# Reading an Antibody Interface on a DUF4348 Domain

The target is a DUF4348 domain-containing protein from Dysgonomonas, and its sequence is: MKTEGISKKKGEDFDSFYSKFMSDAKFQKSRVTFPLKCDISEPGRNLKIIEANDWIPMKVPISQVDRSIYKVKITKTSTVVTHRIYIENSDTDILLKYKLIKGKWYLIYYKSIFL

The starting design is an antibody Fv, with each chain numbered sequentially from its first residue: VH: DVQLQESGPSLVKPSQTLSLTCSVTGDPRKRPLWSWIRKFPGNRLEYMGYVRVLGQALYNPSLKSRISITRDTSKNQYYLDLNSVTTEDTATYYCANGPDVYWGQGTLVTVSA VL: DIVLTQSPATLSVTPGNSVSLSCRASQSVDNYLHWYQQKSHESPRLLIKFASTLLSGIPSRFSGSGSGTDFTLSINSVETEDFGMYFCQQINYNPVTFGGGTKLEIK

Here is the predicted structure of the unmutated complex.
């Protein structure tokens, strides 16, 4: 039996999800697990939980982050995608964690440290 | 070393839009957050807001209907637009980065008929 | 909005003496309180972040203390270059707010 015959896991394709997630603010909000666990430390915004009414839409896809300033690390498994944006030797650290839940992708964790 | 320089008009008429540019030079590696702060006559400082790397902005609620803070990373420039100004918007405007570690020298904007 | 009340508004001191500047918040800001110095014709300079953490390059004669609602900036043995305006800033709540400032001047 050849390994080519093993079917892929069923579920929404992450890249297709992510394209819509970043282009449609209502869709984005519908794919966040509220109350969202977070670690946010920014001027005027220090949170461990984001409620749906406090959600501020993300507008810049990871592919458009300025890599002359930021390091970008993406890790992918069949059920978890992690986007990390950081500056070496700096307190700046952003982490977004996505999980495939019952065939659909959701944002389940958001870290944003700007100290 | 990081240098921030505000530029734009020094005089704006009431009801117009105040538009300022912040130009950034030097090592950009410590600039995740771009903010605008203004200092009124009498030394009162007001934090106007900032924009994050993923494009989200957080604004002072008192300015929310009038303010836009944006960036053009290809030009290393950051912008403030403040709509419908009045004489009460007369102030020295500073851009800041990092958060608020590196400040520009400030630019005085007078709102007068 | 969180109101930060700085006192005194003006503080006159002979160089070599020590001073304390007060910042009182209208509600708790935990330790999310910064101190800035602004000399004449200069931009503000961050001195202390998170109530007590001295920034690199700032002389050790500066120190900060307090949490919650009551904060103090202390300058041990004031030097002539220390004269100017001092502002506290809270970053715990939006909008970020500043105190009205304390002017430190030569006696």
């Amino acid at each position: 039996m050849k390994t080519e015959g093993i079917s892929k896991k069923k579920g929404e394709d992450f890249d297709s999800f992510y394209s819509k997630f970043m282009s449609d603010a209502k869709f984005q909000k519908s794919r966040v697990t509220f109350p969202l666990k977070c670690d946010i430390s920014e001027p005027g915004r220090n949170l461990k939980i984001i409620e749906a009414n406090d959600w501020i839409p993300m507008k810049v896809p990871i592919s458009q982050v300025d890599r002359s300033i930021y390091k970008v690390k993406i890790t992918k498994t069949s059920t978890v995608v992690t986007h990390r944006i950081y500056i070496e030797n700096s307190d700046t650290d952003i982490l977004l964690k996505y999980k495939l839940i019952k065939g659909k992708w959701y944002l389940i964790y958001y870290k944003s440290i700007f100290l | 070393d990081v240098q921030l320089q505000e530029s734009g008009p020094s005089l704006v008429k009431p009801s117009q839009t105040l538009s300022l540019t912040c130009s950034v030079t030097g090592d950009p590696r410590k600039r995740p957050l771009w903010s605008w702060i203004r200092k009124f006559p009498g030394n009162r400082l007001e934090y106007m807001g900032y924009v994050r790397v993923l494009g989200q902005a957080l604004y002072n609620p008192s300015l929310k209907s009038r303010i836009s803070i944006t960036r053009d990373t290809s030009k290393n420039q950051y912008y403030l637009d403040l709509n419908s100004v009045t004489t009460e918007d007369t102030a020295t405007y500073y851009c800041a980065n990092g958060p608020d570690v590196y400040w520009g020298q400030g630019t005085l904007v007078t709102v007068s008929a | 909005d969180i109101v930060l009340t700085q006192s005194p508004a003006t503080l006159s001191v002979t160089p070599g003496n020590s001073v304390s500047l007060s910042c009182r918040a209208s509600q708790s800001v935990d330790n999310y309180l910064h101190w800035y110095q602004q000399k004449s014709h200069e931009s503000p300079r961050l001195l202390i972040k998170f109530a007590s953490t001295l920034l690199s390059g700032i002389p050790s004669r500066f120190s900060g203390s307090g949490s919650g609602t009551d904060f103090t900036l202390s300058i041990n043995s004031v030097e002539t270059e220390d004269f100017g305006m001092y502002f506290c800033q809270q970053i715990n709540y939006n909008p970020v707010t500043f105190g009205g400032g304390t002017k430190l001047e030569i006696k």

Both the structures and the effects on binding described here are computed, the effects judged by how a model rates each interface; nothing has been measured in a laboratory.

## Variant 1: light-chain Y93D

Does light-chain Y93D, made on the starting design, strengthen how the binder holds onto the target?

Prediction: No, binding stays roughly where it was, and the starting design remains the best design so far.

Light-chain Tyr93 sits in CDR-L3, where it only grazes target Gly44. Asp93 does the same. Swapping an aromatic ring for a small acid probably matters little because neither side chain has a real partner here. Heavy-chain Pro99 also loses its packing against target Pro43, at no clear predicted cost.

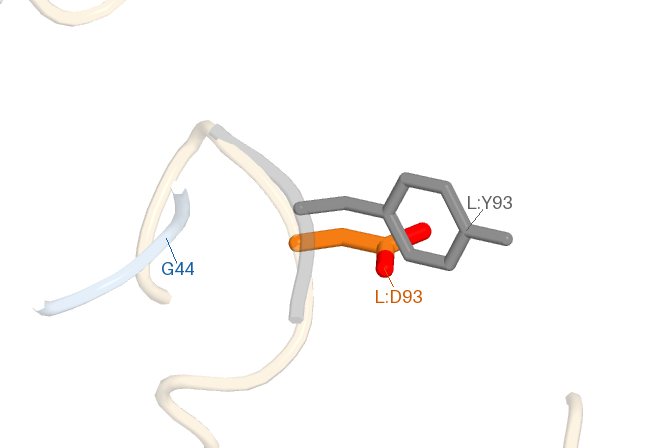
Close-up of light-chain Y93D, with the old side chain in gray, the new one in orange and target residue Gly44 in blue. The close-ups each come from a single predicted structure, whose polar contacts are dashed; the description keeps to bonds found in a majority of the models.

## Variant 2: heavy-chain Y50K with light-chain Y93H

How would you describe the impact of heavy-chain Y50K and light-chain Y93H, made together, on binding?

Prediction: Negligible, most likely. The best design so far is unchanged.

Heavy-chain Tyr50, in CDR-H2, hydrogen-bonds to target Glu42 and to the backbone of target Pro43, and also packs against Pro43. Lys50 keeps the backbone hydrogen bond and forms a salt bridge with Glu42, but the packing goes. A positive charge suits the acidic Glu42, which may offset the lost ring. Light-chain His93, like Tyr93, makes only slight contact with Gly44.

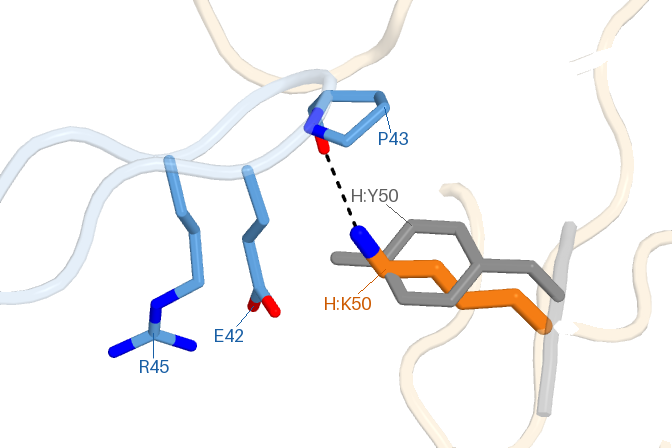
Close-up of heavy-chain Y50K, with target residues Glu42, Pro43 and Arg45.

## Variant 3: heavy-chain A57R with light-chain F50L

Does the pairing of heavy-chain A57R and light-chain F50L improve binding to the target?

Prediction: No, it's roughly neutral, so neither edit is kept.

Heavy-chain Ala57, at the end of CDR-H2, lightly touches target Ile56. Arg57 instead comes near target Lys59, a pairing of like charges that offers no obvious benefit. In CDR-L2, light-chain Phe50 packs against target Leu115, while Leu50 holds no steady contact. Light-chain Lys49 gains a salt bridge with target Asp91, which may help balance these changes.

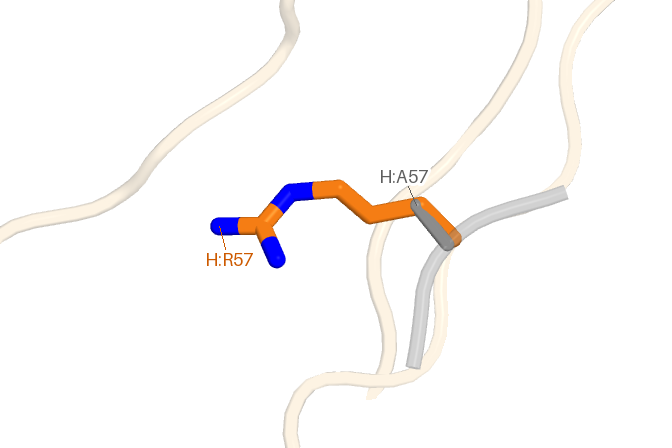
Close-up of heavy-chain A57R, where no target residue is close enough to be drawn.

## Variant 4: heavy-chain V53W

Is heavy-chain V53W likely to be harmful to binding?

Prediction: No, likely neutral. The best design so far stays as it was.

Heavy-chain Val53, in CDR-H2, packs against target Tyr70 and Ile94. Trp53 keeps both and adds target Val65 and Ile85, as expected of a larger hydrophobic side chain on a greasy surface. Nearby, heavy-chain Leu54 loses its contact with Ile85 and heavy-chain Pro99 loses Pro43, so the gains may simply be traded away.

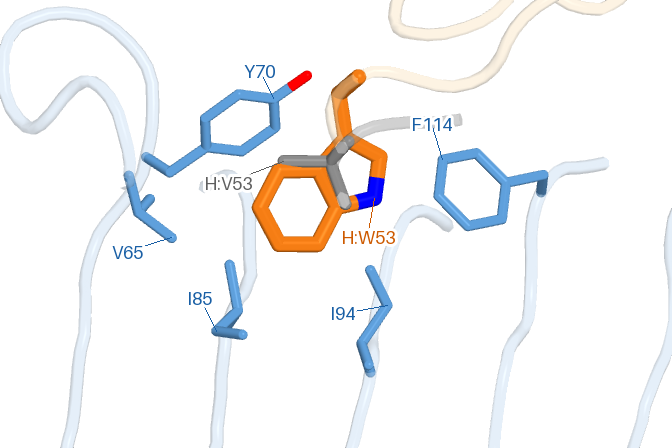
Close-up of heavy-chain V53W, with target residues Val65, Tyr70, Ile85, Ile94 and Phe114.

## Variant 5: heavy-chain Q56R with light-chain I91F

True or false: heavy-chain Q56R and light-chain I91F together make the binder a weaker binder of the target.

Prediction: False; its binding barely shifts, and neither edit is carried forward.

Heavy-chain Gln56, in CDR-H2, packs against target Ile56 and Met58 and hydrogen-bonds to target Tyr110. Arg56 retains only the Ile56 packing. In CDR-L3, light-chain Phe91 keeps the Pro43 packing and the backbone pairing with Gly44, adds Leu115, and loses a backbone hydrogen bond to Asn46. Heavy-chain Arg52 gains hydrogen bonds to target Tyr110 and Ser112, which may compensate for some of the losses.

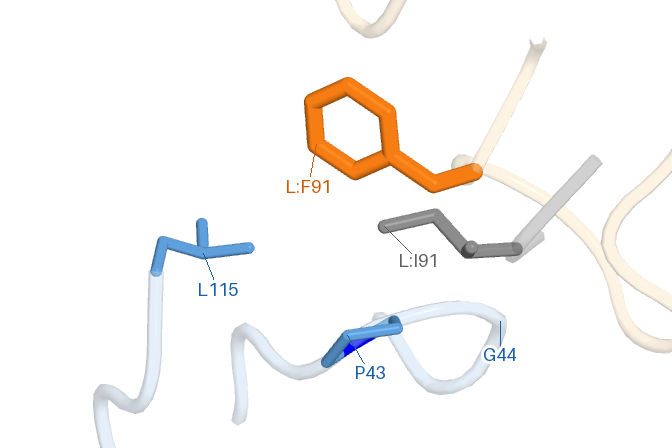
Close-up of light-chain I91F, with target residues Pro43, Gly44 and Leu115.

## Variant 6: heavy-chain P28A with heavy-chain L54M

Do heavy-chain P28A and L54M, introduced together, strengthen how the binder holds onto the target?

Prediction: No, binding stays roughly where it was. The starting design is still the best design so far.

Heavy-chain Pro28, in CDR-H1, lies at the margin near target Ser68 and Ile69, and Ala28 makes no steady contact. Heavy-chain Leu54, in CDR-H2, packs against target Met58 and Ile85 and pairs by backbone hydrogen bonds with Lys59 and Val60. Met54 packs against Val60 and Ile85 without those hydrogen bonds. Methionine is also hydrophobic, which may be why the swap is tolerated.

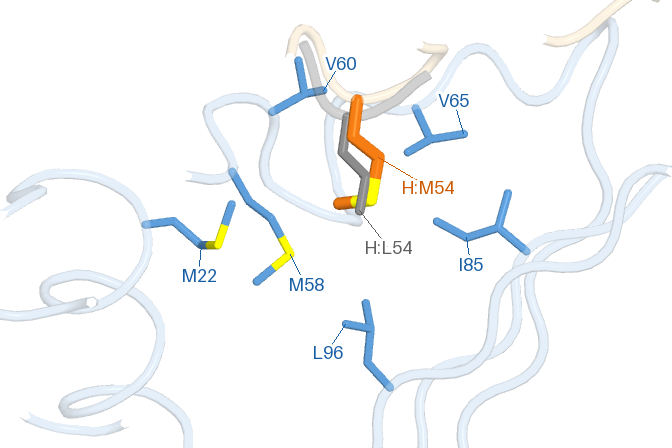
Close-up of heavy-chain L54M, with target residues Met22, Met58, Val60, Val65, Ile85 and Leu96.

## Variant 7: heavy-chain L54W

How would you describe the impact of heavy-chain L54W on binding?

Prediction: Negligible, most likely. Leu54 stays in the best design so far.

In place of leucine's packing on target Met58 and Ile85, Trp54 reaches Val60, Val65, Tyr70, Ile85, Ile94 and Phe114. The large aromatic side chain suits so hydrophobic a patch, yet the backbone hydrogen bonds to Lys59 and Val60 disappear, and heavy-chain Gln56 loses Met58 and Tyr110. Wider packing probably pays only for what is given up around it.

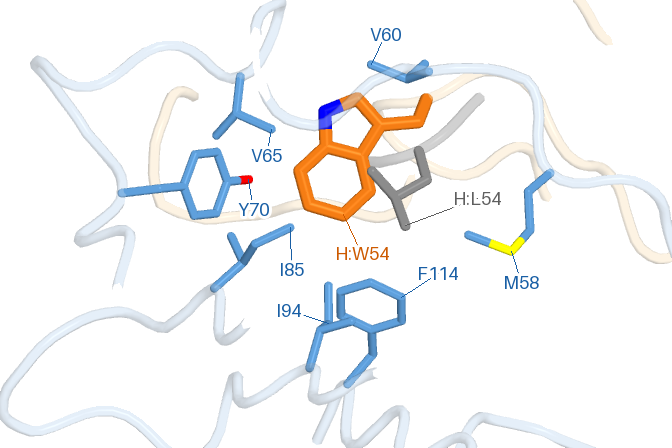
Close-up of heavy-chain L54W, with target residues Met58, Val60, Val65, Tyr70, Ile85, Ile94 and Phe114.

## Variant 8: heavy-chain V53S with light-chain V96S

Does combining heavy-chain V53S with light-chain V96S improve binding to the target?

Prediction: No, it makes binding much worse, and both edits are dropped.

Heavy-chain Val53 packs against target Tyr70 and Ile94, while light-chain Val96, in CDR-L3, packs against target Pro43. With serine at both positions, the model no longer settles on a reliable placement, so there are no new contacts to read. Small polar side chains are likely poor substitutes for hydrophobic ones here, but this pair cannot show which loss matters more.

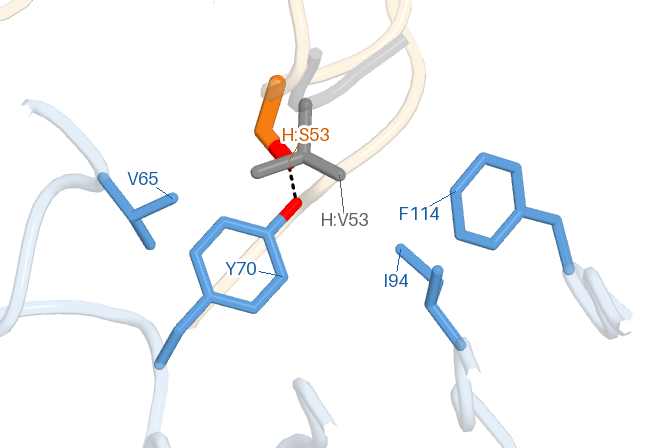
Close-up of heavy-chain V53S, with target residues Val65, Tyr70, Ile94 and Phe114.

## Variant 9: light-chain V96L

Is light-chain V96L likely to be harmful to binding?

Prediction: No, likely beneficial. This variant becomes the best design so far, and Leu96 is carried forward.

Val96 packs against target Pro43, and so does Leu96. The larger hydrophobic side chain may cover the proline better, though the list of contacts does not show it. In fact, heavy-chain Tyr50 loses its hydrogen bond to target Glu42 and heavy-chain Pro99 loses Pro43, so the contacts alone leave the gain only partly explained.

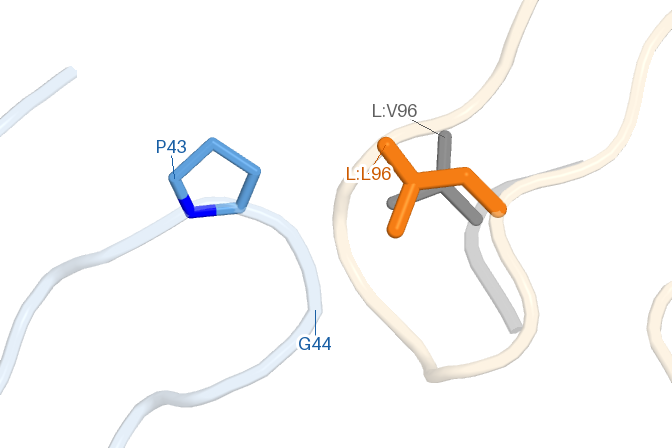
Close-up of light-chain V96L, with target residues Pro43 and Gly44.

## Variant 10: heavy-chain Q56R

True or false: heavy-chain Q56R, now tested alone on the Leu96 design, makes the binder a weaker binder of the target.

Prediction: True, it becomes weaker. Gln56 stays.

Arg56 keeps glutamine's packing on target Ile56 and Met58 and its hydrogen bond to Tyr110, and even packs against Tyr110. It also comes close to target Arg45, and repulsion between like charges is a likely cost. A new salt bridge between heavy-chain Arg71 and target Asp66 does not rescue the variant. The earlier arginine, paired with light-chain I91F, was roughly neutral and showed no such clash, so the penalty may depend on context.

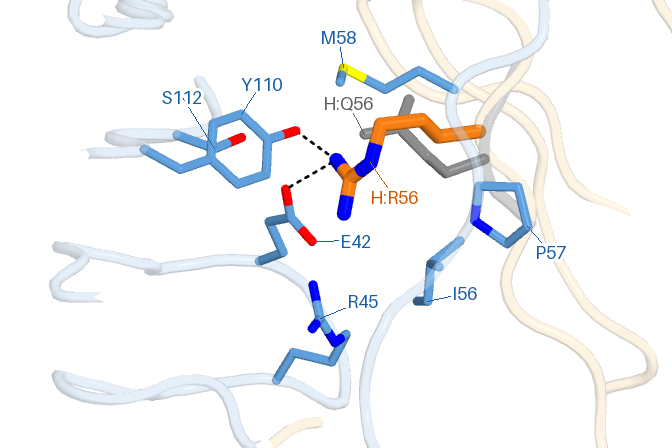
Close-up of heavy-chain Q56R, with target residues Glu42, Arg45, Ile56, Pro57, Met58, Tyr110 and Ser112.

## Variant 11: heavy-chain Q56E

Does heavy-chain Q56E strengthen how the binder holds onto the target?

Prediction: Yes, it strengthens binding. Glu56 joins Leu96 in the best design so far.

Glu56 repeats every contact of Gln56: packing on target Ile56 and Met58, and a hydrogen bond to Tyr110. What changes is the charge, and a negative one plausibly suits a neighborhood that includes target Arg45, although no salt bridge appears. Heavy-chain Tyr50 also regains its hydrogen bond to target Glu42.

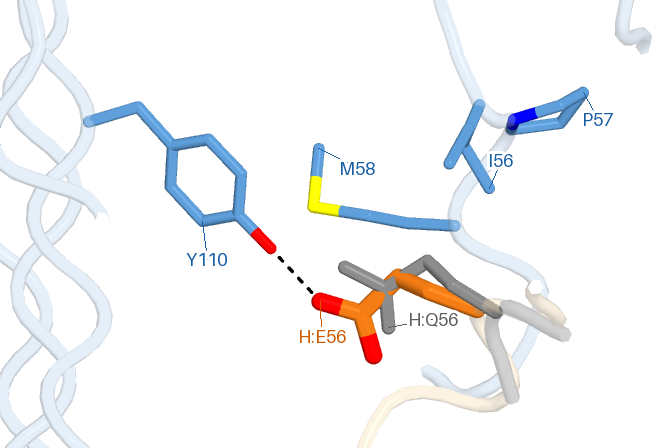
Close-up of heavy-chain Q56E, with target residues Ile56, Pro57, Met58 and Tyr110.

## Variant 12: light-chain N92E

How would you describe the impact of light-chain N92E on binding?

Prediction: Negligible, most likely. Asn92 is retained.

Asn92, in CDR-L3, lightly touches target Gly44, Arg45 and Asn46, and Glu92 does just the same. An acid near Arg45 might be expected to help, but no salt bridge forms in the model, which probably explains why the added charge brings so little.

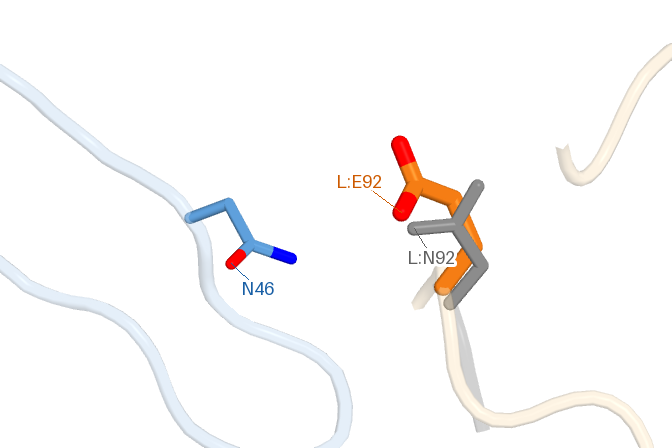
Close-up of light-chain N92E, with target residue Asn46.

## Variant 13: heavy-chain L58I with light-chain Y32I

Does the pair heavy-chain L58I and light-chain Y32I improve binding to the target?

Prediction: No, it makes binding worse. Both edits are left out.

Heavy-chain Leu58, at the CDR-H2 edge, packs against target Arg45; Ile58 keeps that contact and adds target Ile56. Light-chain Tyr32, in CDR-L1, lies near target Asn46 and Leu115, whereas Ile32 has no steady contact. Loss of the tyrosine's polar, aromatic side chain may contribute, but because the edits come together, the harm cannot be assigned to either.

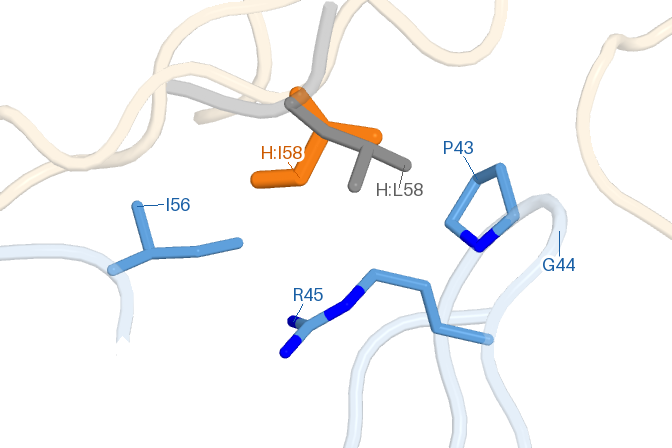
Close-up of heavy-chain L58I, with target residues Pro43, Gly44, Arg45 and Ile56.

## Variant 14: heavy-chain P28A

Is heavy-chain P28A, this time on its own, likely to be harmful to binding?

Prediction: No, likely neutral. Pro28 remains in the best design so far.

Pro28 packs against target Ile69, and the smaller Ala28 loses that contact. Light-chain Ile91 meanwhile gains packing on target Pro43. The proline's contribution is probably small, in keeping with the earlier variant that paired P28A with L54M.

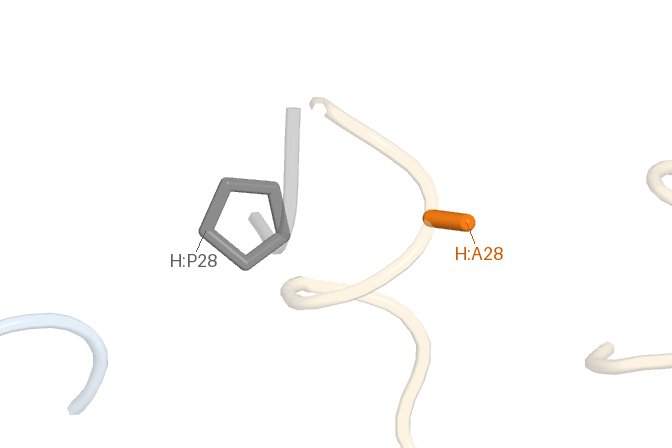
Close-up of heavy-chain P28A, with the old binder laid onto the new pose and no target residue close enough to be drawn.

## Variant 15: heavy-chain V53T

True or false: heavy-chain V53T makes the binder a weaker binder of the target.

Prediction: True, it becomes much weaker. Val53 stays.

Threonine is close to valine in size but carries a polar hydroxyl. On paper it does well: Thr53 still packs against target Tyr70, adds Ile94 and gains a hydrogen bond to Tyr70. The contacts therefore don't account for so large a drop. One inference is that polarity is costly on this hydrophobic patch, which would also fit the poor result of the earlier variant containing V53S.

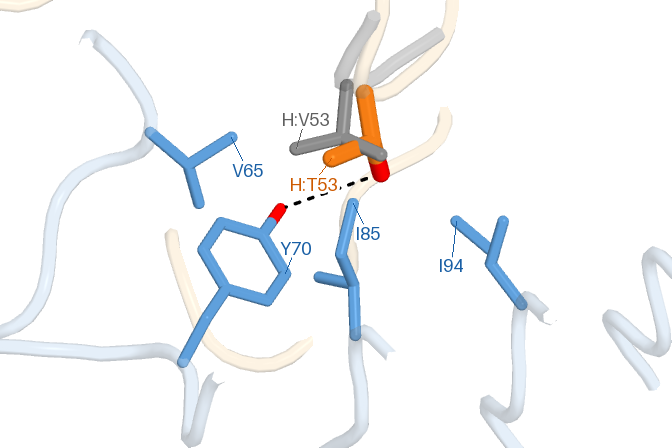
Close-up of heavy-chain V53T, with target residues Val65, Tyr70, Ile85 and Ile94.

## Variant 16: heavy-chain P32L with heavy-chain E56V

Do heavy-chain P32L and E56V, made together, strengthen how the binder holds onto the target?

Prediction: Yes, they strengthen binding. Both are carried forward alongside light-chain Leu96, with Val56 replacing Glu56.

Heavy-chain Pro32, in CDR-H1, packs against target Phe114. Leu32 keeps that contact and adds Tyr70 and Ile87, a sensible match between hydrophobic surfaces. Val56 retains only the Met58 packing, losing glutamate's contact with Ile56 and its hydrogen bond to Tyr110. The broader reach of Leu32 is a plausible source of the gain, but no variant separates the two edits.

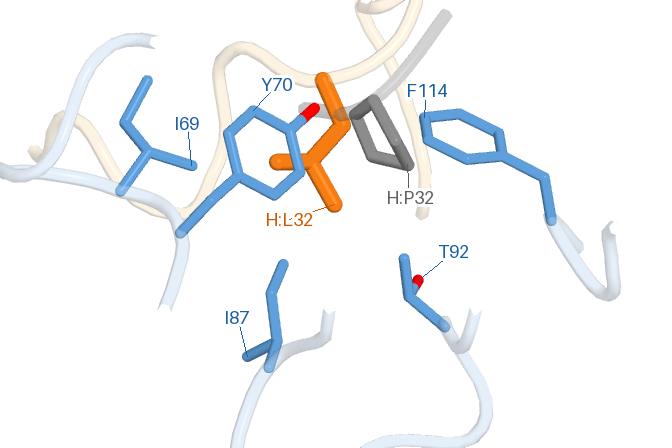
Close-up of heavy-chain P32L, with target residues Ile69, Tyr70, Ile87, Thr92 and Phe114.

## Variant 17: heavy-chain L32I

How would you describe the impact of heavy-chain L32I on binding?

Prediction: Negligible, most likely. Leu32 is kept.

Ile32 packs against the same target residues as Leu32: Tyr70, Ile87 and Phe114. The two side chains are equally greasy and alike in size, so a similar result is unsurprising. The salt bridge between heavy-chain Arg71 and target Asp66 returns, again without a visible benefit.

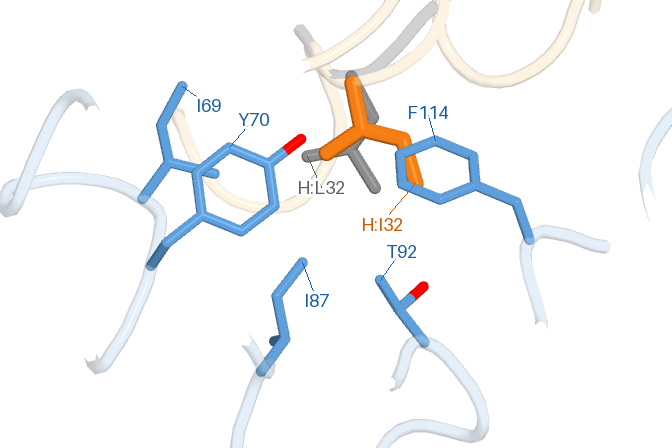
Close-up of heavy-chain L32I, with target residues Ile69, Tyr70, Ile87, Thr92 and Phe114.

## Variant 18: heavy-chain Y50L with light-chain Y32F

Does joining heavy-chain Y50L to light-chain Y32F improve binding to the target?

Prediction: No, it makes binding much worse. Neither edit is kept.

Heavy-chain Tyr50 packs against target Pro43 and hydrogen-bonds to its backbone; Leu50 merely brushes it and cannot make a side-chain hydrogen bond. Light-chain Phe32 stays near target Leu115 but loses touch with Ser41 and Asn46. Heavy-chain Arg52 also gives up its hydrogen bonds to target Tyr110 and Ser112. Lost polar contacts probably matter, though the two edits' shares remain unknown.

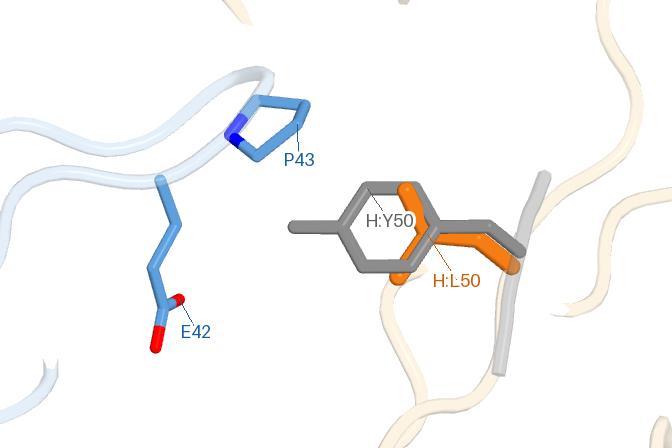
Close-up of heavy-chain Y50L, with target residues Glu42 and Pro43.

## The best design overall

The best design overall carries light-chain V96L, heavy-chain P32L and heavy-chain Q56V relative to the start, and is predicted to bind far better than it. Its sequence is: VH: DVQLQESGPSLVKPSQTLSLTCSVTGDPRKRLLWSWIRKFPGNRLEYMGYVRVLGVALYNPSLKSRISITRDTSKNQYYLDLNSVTTEDTATYYCANGPDVYWGQGTLVTVSA VL: DIVLTQSPATLSVTPGNSVSLSCRASQSVDNYLHWYQQKSHESPRLLIKFASTLLSGIPSRFSGSGSGTDFTLSINSVETEDFGMYFCQQINYNPLTFGGGTKLEIK

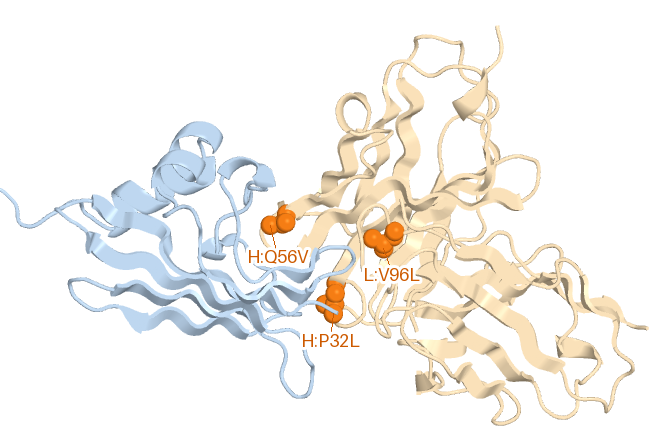
The whole final complex, with the target in pale blue, the binder in pale orange and the side chains that differ from the start as orange spheres.

## What this target wants from a binder

The predictions favor a hydrophobic heavy-chain face against target Tyr70, Ile87 and Phe114. At heavy-chain position 32, leucine and isoleucine serve about equally well. Position 53 calls for a hydrophobic side chain: valine and tryptophan hold up, threonine is much worse, and serine appears only in a pair that fails badly. Position 54 accepts leucine, tryptophan and, alongside P28A, methionine.

Around target Pro43, the predictions favor leucine at light-chain position 96. Tyrosine at heavy-chain position 50 looks worth keeping, since it both packs and hydrogen-bonds there. Lysine is tolerated in one pair, while leucine appears in a pair that does much worse. Heavy-chain Arg52, never edited, keeps a salt bridge with target Glu42 in the final model.

At heavy-chain position 56, glutamate is predicted to beat glutamine, and valine succeeds in company with Leu32. Arginine is best avoided, given target Arg45 nearby, though it was neutral in one pair. Light-chain Tyr32 is safest left alone, because both pairs that change it are predicted to lose binding. Heavy-chain position 28 and light-chain positions 92 and 93 seem to matter little in the changes tried, which makes them better places for adjusting other properties than for seeking affinity.